The target is a DUF2007 domain-containing protein: MNSKYTRIFSGSFILAQTIENQLKEIGIIPVIKDDSESGRLAGFGSAIQGNQEIYVHADELATAQSIVQKVIGY

The starting antibody Fv, numbered sequentially along each chain: VH: QVQLQESGPGLVKPSQTLSLTCSFSGFSVKNNNNIVGWIRQPSGKGLEWLAYIGVFGNTSYNPSLKSRLTISKDTSKNQVSLKITSVTAADTAVYFCAREKYLSFAYWGQGTLVTVSS VL: DIQMTQSTSSLSASVGDRVTITCRASQRVGKLLAWYQQKPGKAVKLLIYYASKLLSGVPSRFSGSGSGTDYTLTISSLQQEDFATYFCQQNSSPPYTFGQGTKLEIK

Predicted structure:
């Protein structure tokens, strides 16, 4: 993973979709990783996790963390 | 087009509970991307954020009002409500509801005046 | 809590003037800064979000800038309809605080 990118979220598809939409509204384009796809390609059964991971550039981290906080309520 | 309208009692006596309702058209409060908040403005003073209710019903409150606030939504009526318990004269203000977009309050109602007086 | 300070509470200007309104945060807000316009008898309007992005439908004479703790709203050529009170707001962390407002009046 590029060291300039930081994970801001790992969780359900619905929450990740909401976070992604709000990031895009202000012009931040995140990197979305589907953990189940990585497990499927390796022949491993990670589909039971189904997690979506969201990464942003380090320069956008504080903004992105505020969005995550608003969406998940912390 | 998005429209919000506040409804409130106008006059409330001290120690009572203030109940406010925000009604919407042009969007639905059950949509995952819709965050609705409440802001107030005492006469001749600045704006104070009170609360929001967001995706999946998660809430956030201004700690300066502590546990006096309750925000809720009624998806069947497309409404959001705010209650403030144990009101005093300091709660006299115009109350606004607003919908968030762009991490900002993009659409505001006209406001409703609430006066707390004996 | 993050305090938002608009050092000028009232500002007099003439139609055609370039006007700058400032807002200072007590700590960094990561460009999570909005500008609003309030007129008596009208709904509050969002003008600028994310410090510098102009909301669709807002005249291009409005612009925002800044980063860290220092932010500005600029009106490049003041029009009659721009006489109003302007508020900044941080959206970085709750409580999502507003500046006290700057009233822009006809000179």
């Amino acid at each position: 993973m590029n060291s300039k990118y930081t994970r801001i979220f790992s969780g359900s598809f619905i929450l990740a979709q909401t976070i992604e939409n709000q990031l895009k509204e202000i012009g931040i384009i995140p990197v979305i990783k589907d953990d189940s796809e990585s497990g499927r390609l390796a022949g491993f059964g990670s589909a039971i996790q189904g997690n979506q991971e969201i990464y942003v550039h380090a320069d956008e981290l504080a903004t992105a963390q505020s969005i995550v906080q608003k969406v998940i309520g912390y | 087009q998005v429209q919000l309208q506040e409804s409130g009692p106008g006059l409330v006596k001290p120690s009572q509970t203030l109940s406010l309702t925000c009604s919407f058209s042009g969007f639905s409060v059950k949509n995952n991307n819709n965050i609705v908040g409440w802001i107030r403005q005492p006469s001749g003073k600045g704006l104070e954020w009170l609360a929001y209710i967001g995706v999946f019903g998660n809430t956030s409150y201004n700690p300066s009002l502590k546990s006096r606030l309750t925000i809720s939504k009624d998806t069947s009526k497309n409404q959001v409500s705010l209650k403030i318990t144990s009101v005093t004269a300091a709660d006299t203000a115009v109350y606004f509801c607003a919908r968030e977009k762009y991490l900002s309050f993009a659409y505001w109602g006209q406001g409703t005046l609430v006066t707390v007086s004996s | 809590d993050i305090q938002m300070t608009q050092s000028t509470s009232s500002l007099s200007a003439s139609v055609g003037d370039r006007v700058t309104i400032t807002c200072r945060a007590s700590q960094r807000v990561g460009k999570l800064l909005a500008w609003y316009q309030q007129k008596p008898g009208k709904a509050v309007k969002l003008l600028i979000y994310y410090a510098s992005k102009l909301l669709s439908g807002v005249p291009s004479r409005f612009s925002g800038s800044g980063s860290g703790t220092d932010y500005t709203l600029t009106i490049s050529s003041l029009q009659q309809e721009d006489f109003a009170t302007y508020f900044c707001q941080q959206n970085s962390s709750p409580p999502y605080t507003f500046g006290q407002g700057t009233k822009l009046e006809i000179k």

All structures and binding effects described here were predicted by computation, and none was measured.

## Trial 1: Heavy 58 and 101

Heavy N58→D changed a residue that hydrogen-bonded to the backbone of target K70, and heavy K101→H changed one resting against target E25. Predicted affinity fell sharply, so the starting design remained the template, the best design so far. No reliable complex emerged to show which substitution was responsible.

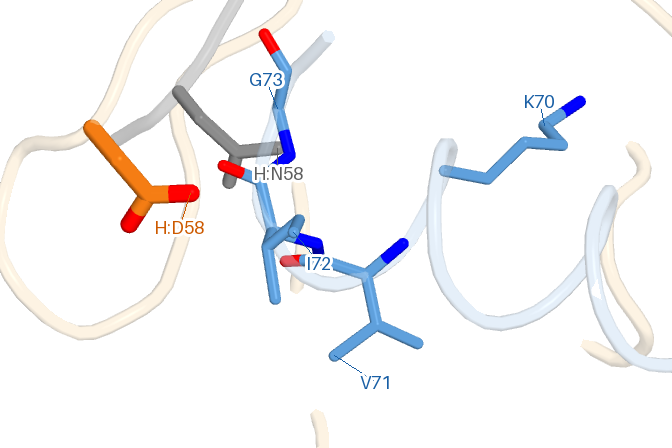
Heavy N58→D near target K70, V71, I72 and G73, with the old side chain gray, the new one orange and target residues blue. Only one of the repeated predictions is pictured each time, with dashes for its possible hydrogen bonds; the description keeps to bonds found in a majority of the models.

## Trial 2: Light 49, 53 and 96

Light Y49→M and K53→W replaced two neighbors of target I26, while light Y96→W enlarged a ring lying against target K70. The result was a large predicted loss. The binding pose was uncertain, leaving crowding by the tryptophans as only a guess.

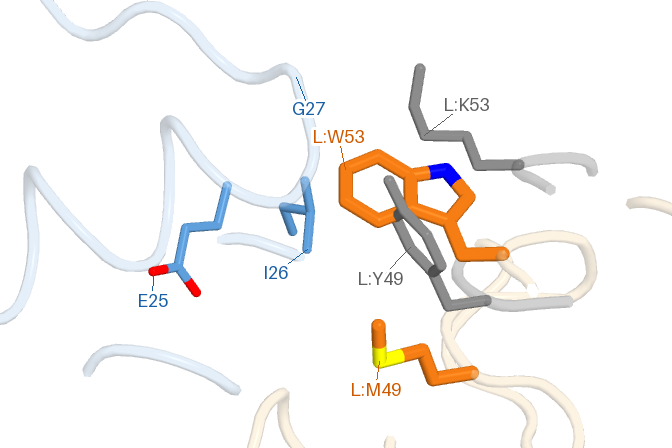
Light K53→W and Y49→M beside target E25, I26 and G27.

## Trial 3: Heavy 52 and 58, light 94

Heavy Y52→F and N58→D altered two contacts with target K70, and light P94→L changed a residue with no lasting target contact. Predicted binding was greatly reduced, and the antibody could not be placed reliably. Heavy D58, shared with trial 1, became a suspect, though it was never tested alone.

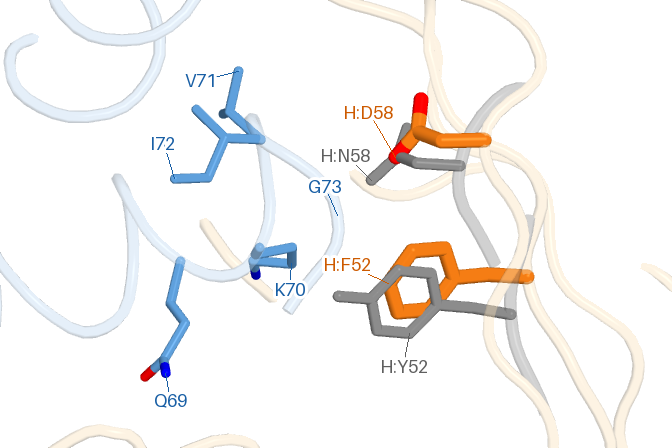
Heavy N58→D and Y52→F by target Q69 through G73.

## Trial 4: Heavy 103 and light 92

Heavy L103→T replaced a leucine nestled against target I26 and I67. Light S92→D replaced a serine whose backbone hydrogen-bonded to target S66. Predicted binding was essentially unchanged, and neither substitution was kept.

The threonine reached both isoleucines and the aspartate added a hydrogen bond to target S66, while heavy V55 lost touch with target T18. These small shifts may have offset each other.

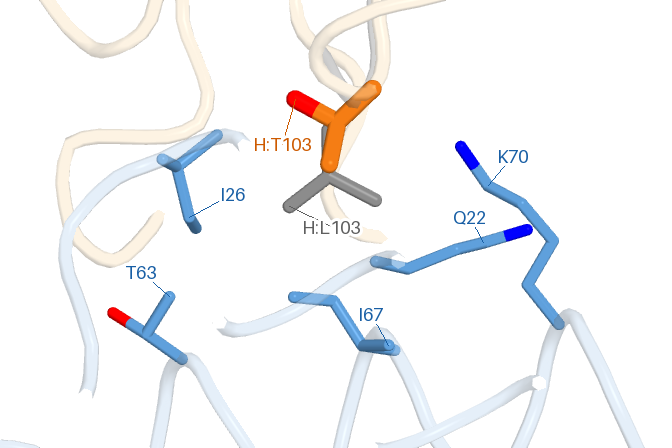
Heavy L103→T among target Q22, I26, T63, I67 and K70.

## Trial 5: Heavy 102 and light 32

Heavy Y102→F removed the hydroxyl from a residue that met target E25 through packing and a backbone hydrogen bond. Light L32→F enlarged a side chain touching target T63. This variant was expected to be a much weaker binder. It had no dependable pose, so contacts could not explain the loss.

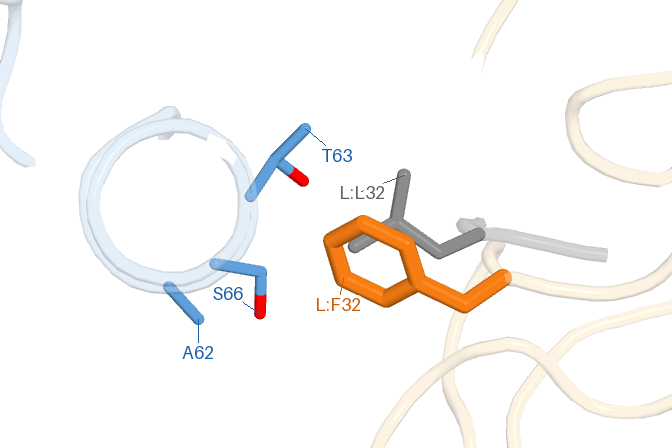
Light L32→F near target A62, T63 and S66.

## Trial 6: Heavy 102, light 30 and 92

Heavy Y102→F returned beside target E25, now with light G30→S and S92→D, at positions whose backbones bonded to target T63 and S66, respectively. Predicted affinity held about level, and the template stayed.

Heavy F102 preserved the tyrosine's contacts, light S30 added packing against target A62, and light D92 hydrogen-bonded to target S66. The hydroxyl thus seemed dispensable, pointing to light F32 as the likelier problem in trial 5.

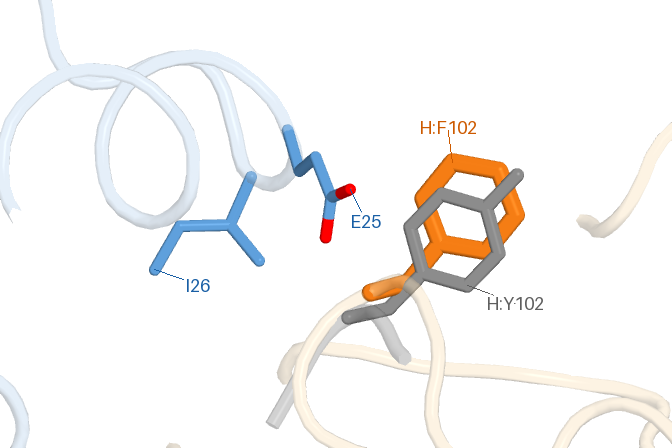
Heavy Y102→F beside target E25 and I26.

## Trial 7: Heavy 55 and 101

Heavy V55→S shrank a residue touching target T18, and heavy K101→R kept a positive charge next to target E25. Predicted binding hardly changed, so neither was adopted. The arginine formed a salt bridge with target E25, but the serine made no stable contact, perhaps trading one benefit for another.

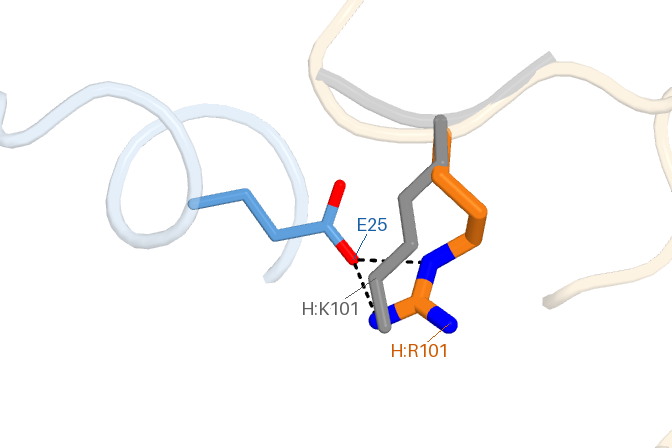
Heavy K101→R next to target E25.

## Trial 8: Heavy 56 and 103, light 49

Heavy F56→R replaced a ring lying on target I14 and L15, heavy L103→V shortened the side chain against target I26 and I67, and light Y49→P changed a framework neighbor of target I26. Predicted affinity rose, and all three substitutions entered the template.

Heavy R56 touched target L15 and I72, heavy V103 retained both isoleucines, and heavy N32 gained contact with target I14. Light P49 and K53 both lacked the earlier packing against target I26. Less bulk there may have let the antibody settle better, but no single substitution could be credited.

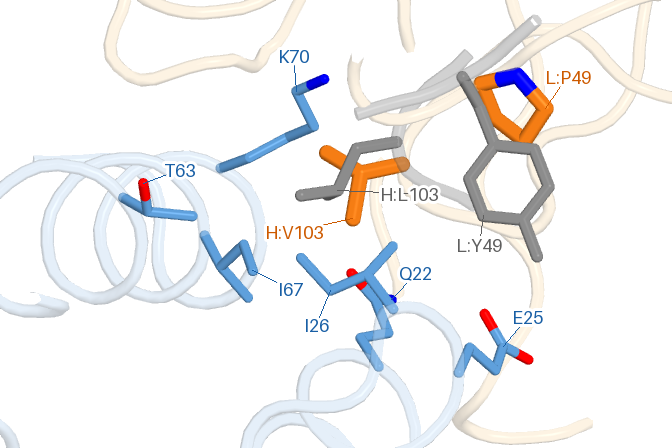
Heavy L103→V and light Y49→P around target Q22, E25, I26 and I67.

## Trial 9: Light 32, 50 and 53

Light L32→F and Y50→W enlarged residues at the patch formed by target T63 and I26, while light K53→A trimmed one that only grazed target E25. Predicted affinity was far lower than the new template's. No trustworthy pose resulted, but another loss involving light F32 suggested limited room near target T63.

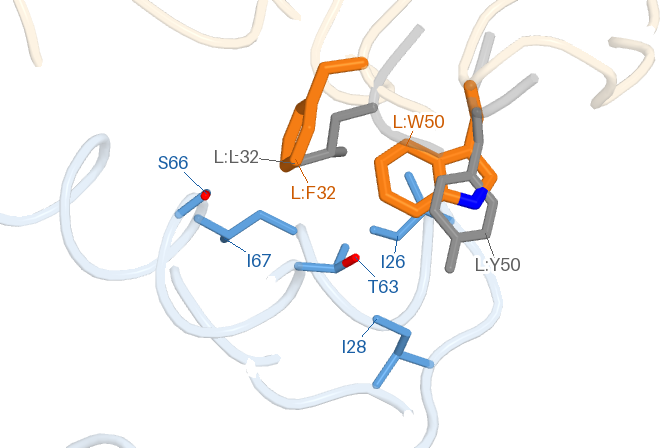
Light Y50→W and L32→F facing target I26, I28, T63, S66 and I67.

## Trial 10: Heavy 35 and 100, light 53

Heavy I35→S and E100→Q changed two residues pressed against target K70, the glutamate also forming a salt bridge with it. Light K53→Y replaced a marginal contact with target E25. A large predicted loss followed, with no reliable pose. Glutamine cannot form that salt bridge, making the missing charge a plausible but unproven cause.

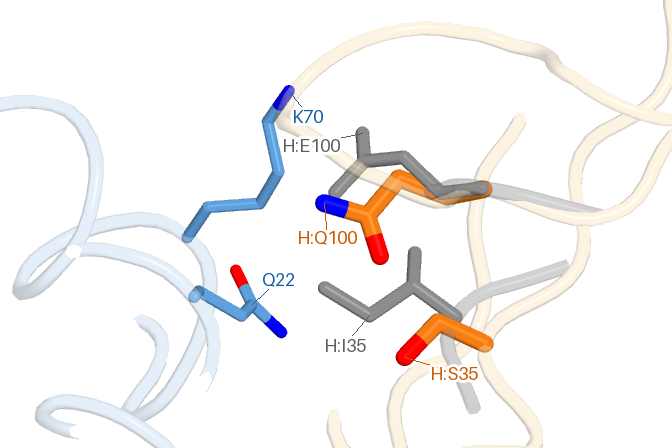
Heavy E100→Q and I35→S, laid onto the earlier design's pose, near target Q22 and K70.

## Trial 11: Heavy 56 and light 92

Heavy R56→F restored the original ring where arginine had touched target L15 and I72. Light S92→F put another ring at the position backbone-bonded to target S66. Predicted binding was improved, and this variant became the template.

Heavy F56 again covered target I14 and L15. Light F92 kept the backbone bond and added packing against target A62 and S66. Both rings plausibly buried more helix surface, although their contributions were not separated.

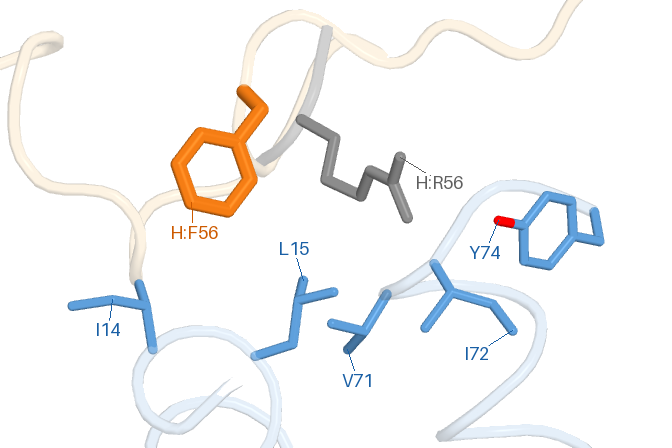
Heavy R56→F among target I14, L15, V71, I72 and Y74.

## Trial 12: Heavy 33 and 103

Heavy N33→H changed a residue that brushed target T18, N21 and Q22, and heavy V103→Q made the contact with target I26 and I67 more polar. Predicted affinity stayed about the same, leaving the template in place.

The histidine leaned on target N21, while the glutamine kept both isoleucine contacts and hydrogen-bonded to target Q22 and K70. The new bonds may only have repaid the cost of taking polar groups out of water.

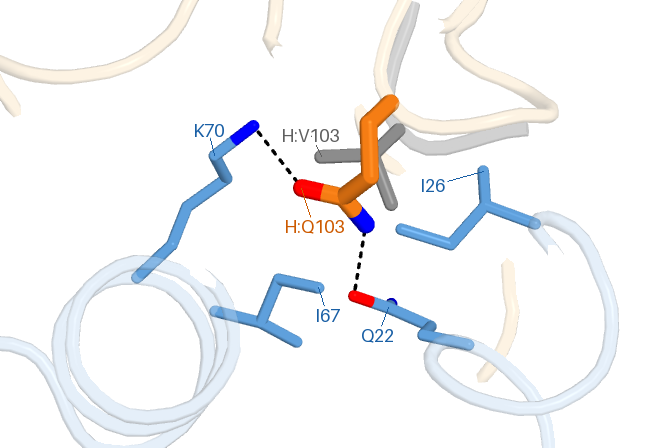
Heavy V103→Q among target Q22, I26, I67 and K70.

## Trial 13: Heavy 33 and light 50

Heavy N33→L made the glancing neighbor of target T18, N21 and Q22 hydrophobic, and light Y50→M removed a ring from against target I26. Predicted affinity dropped steeply, and the pose was unresolved. Together with trial 9, this hinted that tyrosine suited light position 50 better than a larger ring or a flexible chain.

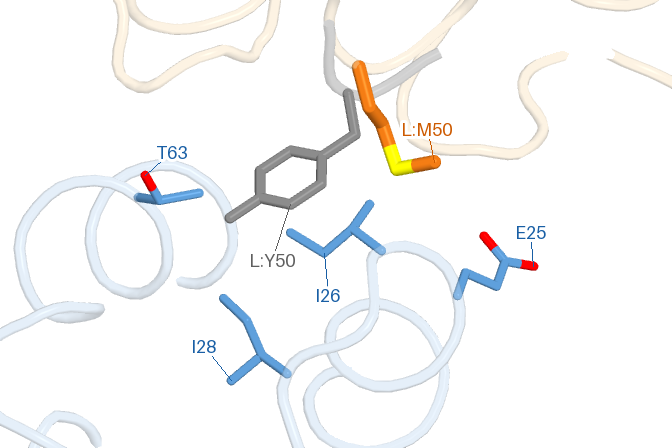
Light Y50→M near target E25, I26, I28 and T63.

## Trial 14: Heavy 32 and 58

Heavy N32→H replaced a residue in faint contact with target I14 and T18. Heavy N58→R replaced one bonded to the backbone of target K70 and V71. There was no clear predicted gain or loss, and neither was retained.

The histidine touched target I14 and hydrogen-bonded to target Q17. The arginine lay against target I72 and bonded to its backbone. Like asparagine, but unlike aspartate, its side chain can donate hydrogen bonds, which may explain why it was tolerated.

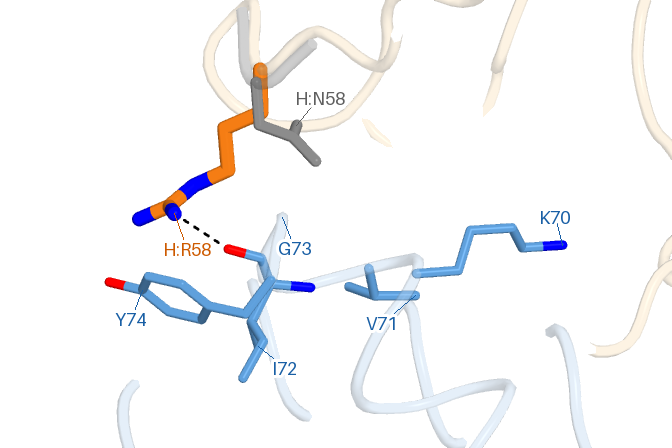
Heavy N58→R along target K70 through Y74.

## Trial 15: Heavy 101 and light 96

Heavy K101→R revisited the contact with target E25, while light Y96→Q removed a ring flanking target K70. Predicted binding was about unchanged, and the template stood. The arginine again made a salt bridge, whereas the glutamine scarcely reached target K70. The effects may have cancelled, or both may have been small.

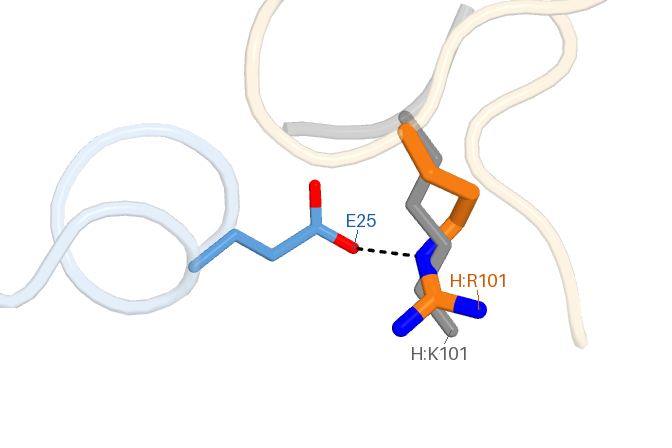
Heavy K101→R beside target E25.

## Trial 16: Heavy 29 and 102, light 92

Heavy V29→L changed a residue without a stable target contact, heavy Y102→F changed a partner of target E25, and light F92→D replaced the ring on target A62 and S66. The variant was expected to be a weaker binder and was set aside.

Contacts at both heavy positions were unaltered, but light D92 offered only a hydrogen bond to target S66. The lost aromatic packing was the likeliest cause, consistent with trial 11.

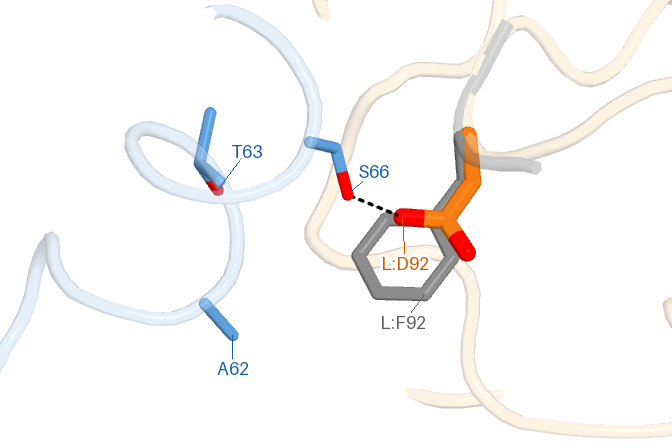
Light F92→D near target A62, T63 and S66.

## What the predictions favor

The best design came from trial 11, with far higher predicted affinity than the start. It carried heavy L103→V, light Y49→P and light S92→F: VH: QVQLQESGPGLVKPSQTLSLTCSFSGFSVKNNNNIVGWIRQPSGKGLEWLAYIGVFGNTSYNPSLKSRLTISKDTSKNQVSLKITSVTAADTAVYFCAREKYVSFAYWGQGTLVTVSS VL: DIQMTQSTSSLSASVGDRVTITCRASQRVGKLLAWYQQKPGKAVKLLIPYASKLLSGVPSRFSGSGSGTDYTLTISSLQQEDFATYFCQQNFSPPYTFGQGTKLEIK

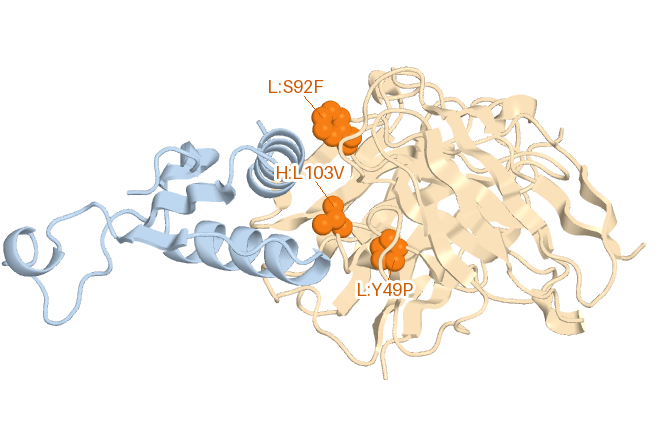
The final complex, with the target pale blue, the binder pale orange and side chains that differ from the start as orange spheres.

The predictions favored a binder that surrounded target K70, with a negative charge at heavy 100, tyrosine at heavy 52 and a hydrogen-bond donor at heavy 58 for the nearby backbone. Light Y96 also flanked this lysine, though glutamine was tolerated in one combination.

Elsewhere, they favored well-sized packing groups: a compact valine at heavy 103 against target I26 and I67, tyrosine at light 50 on target I26, and leucine at light 32 on target T63. Phenylalanines suited heavy 56, over target I14 and L15, and light 92, over target A62 and S66. Target E25 accepted lysine or arginine at heavy 101, and tyrosine or phenylalanine at heavy 102.

The predictions argued against aspartate at heavy 58, neutralizing heavy E100, enlarging light L32, and replacing light Y50 or F92, although each warning rests on combined substitutions. Variants that added hydrogen bonds or salt bridges repeatedly left predicted affinity about where it was.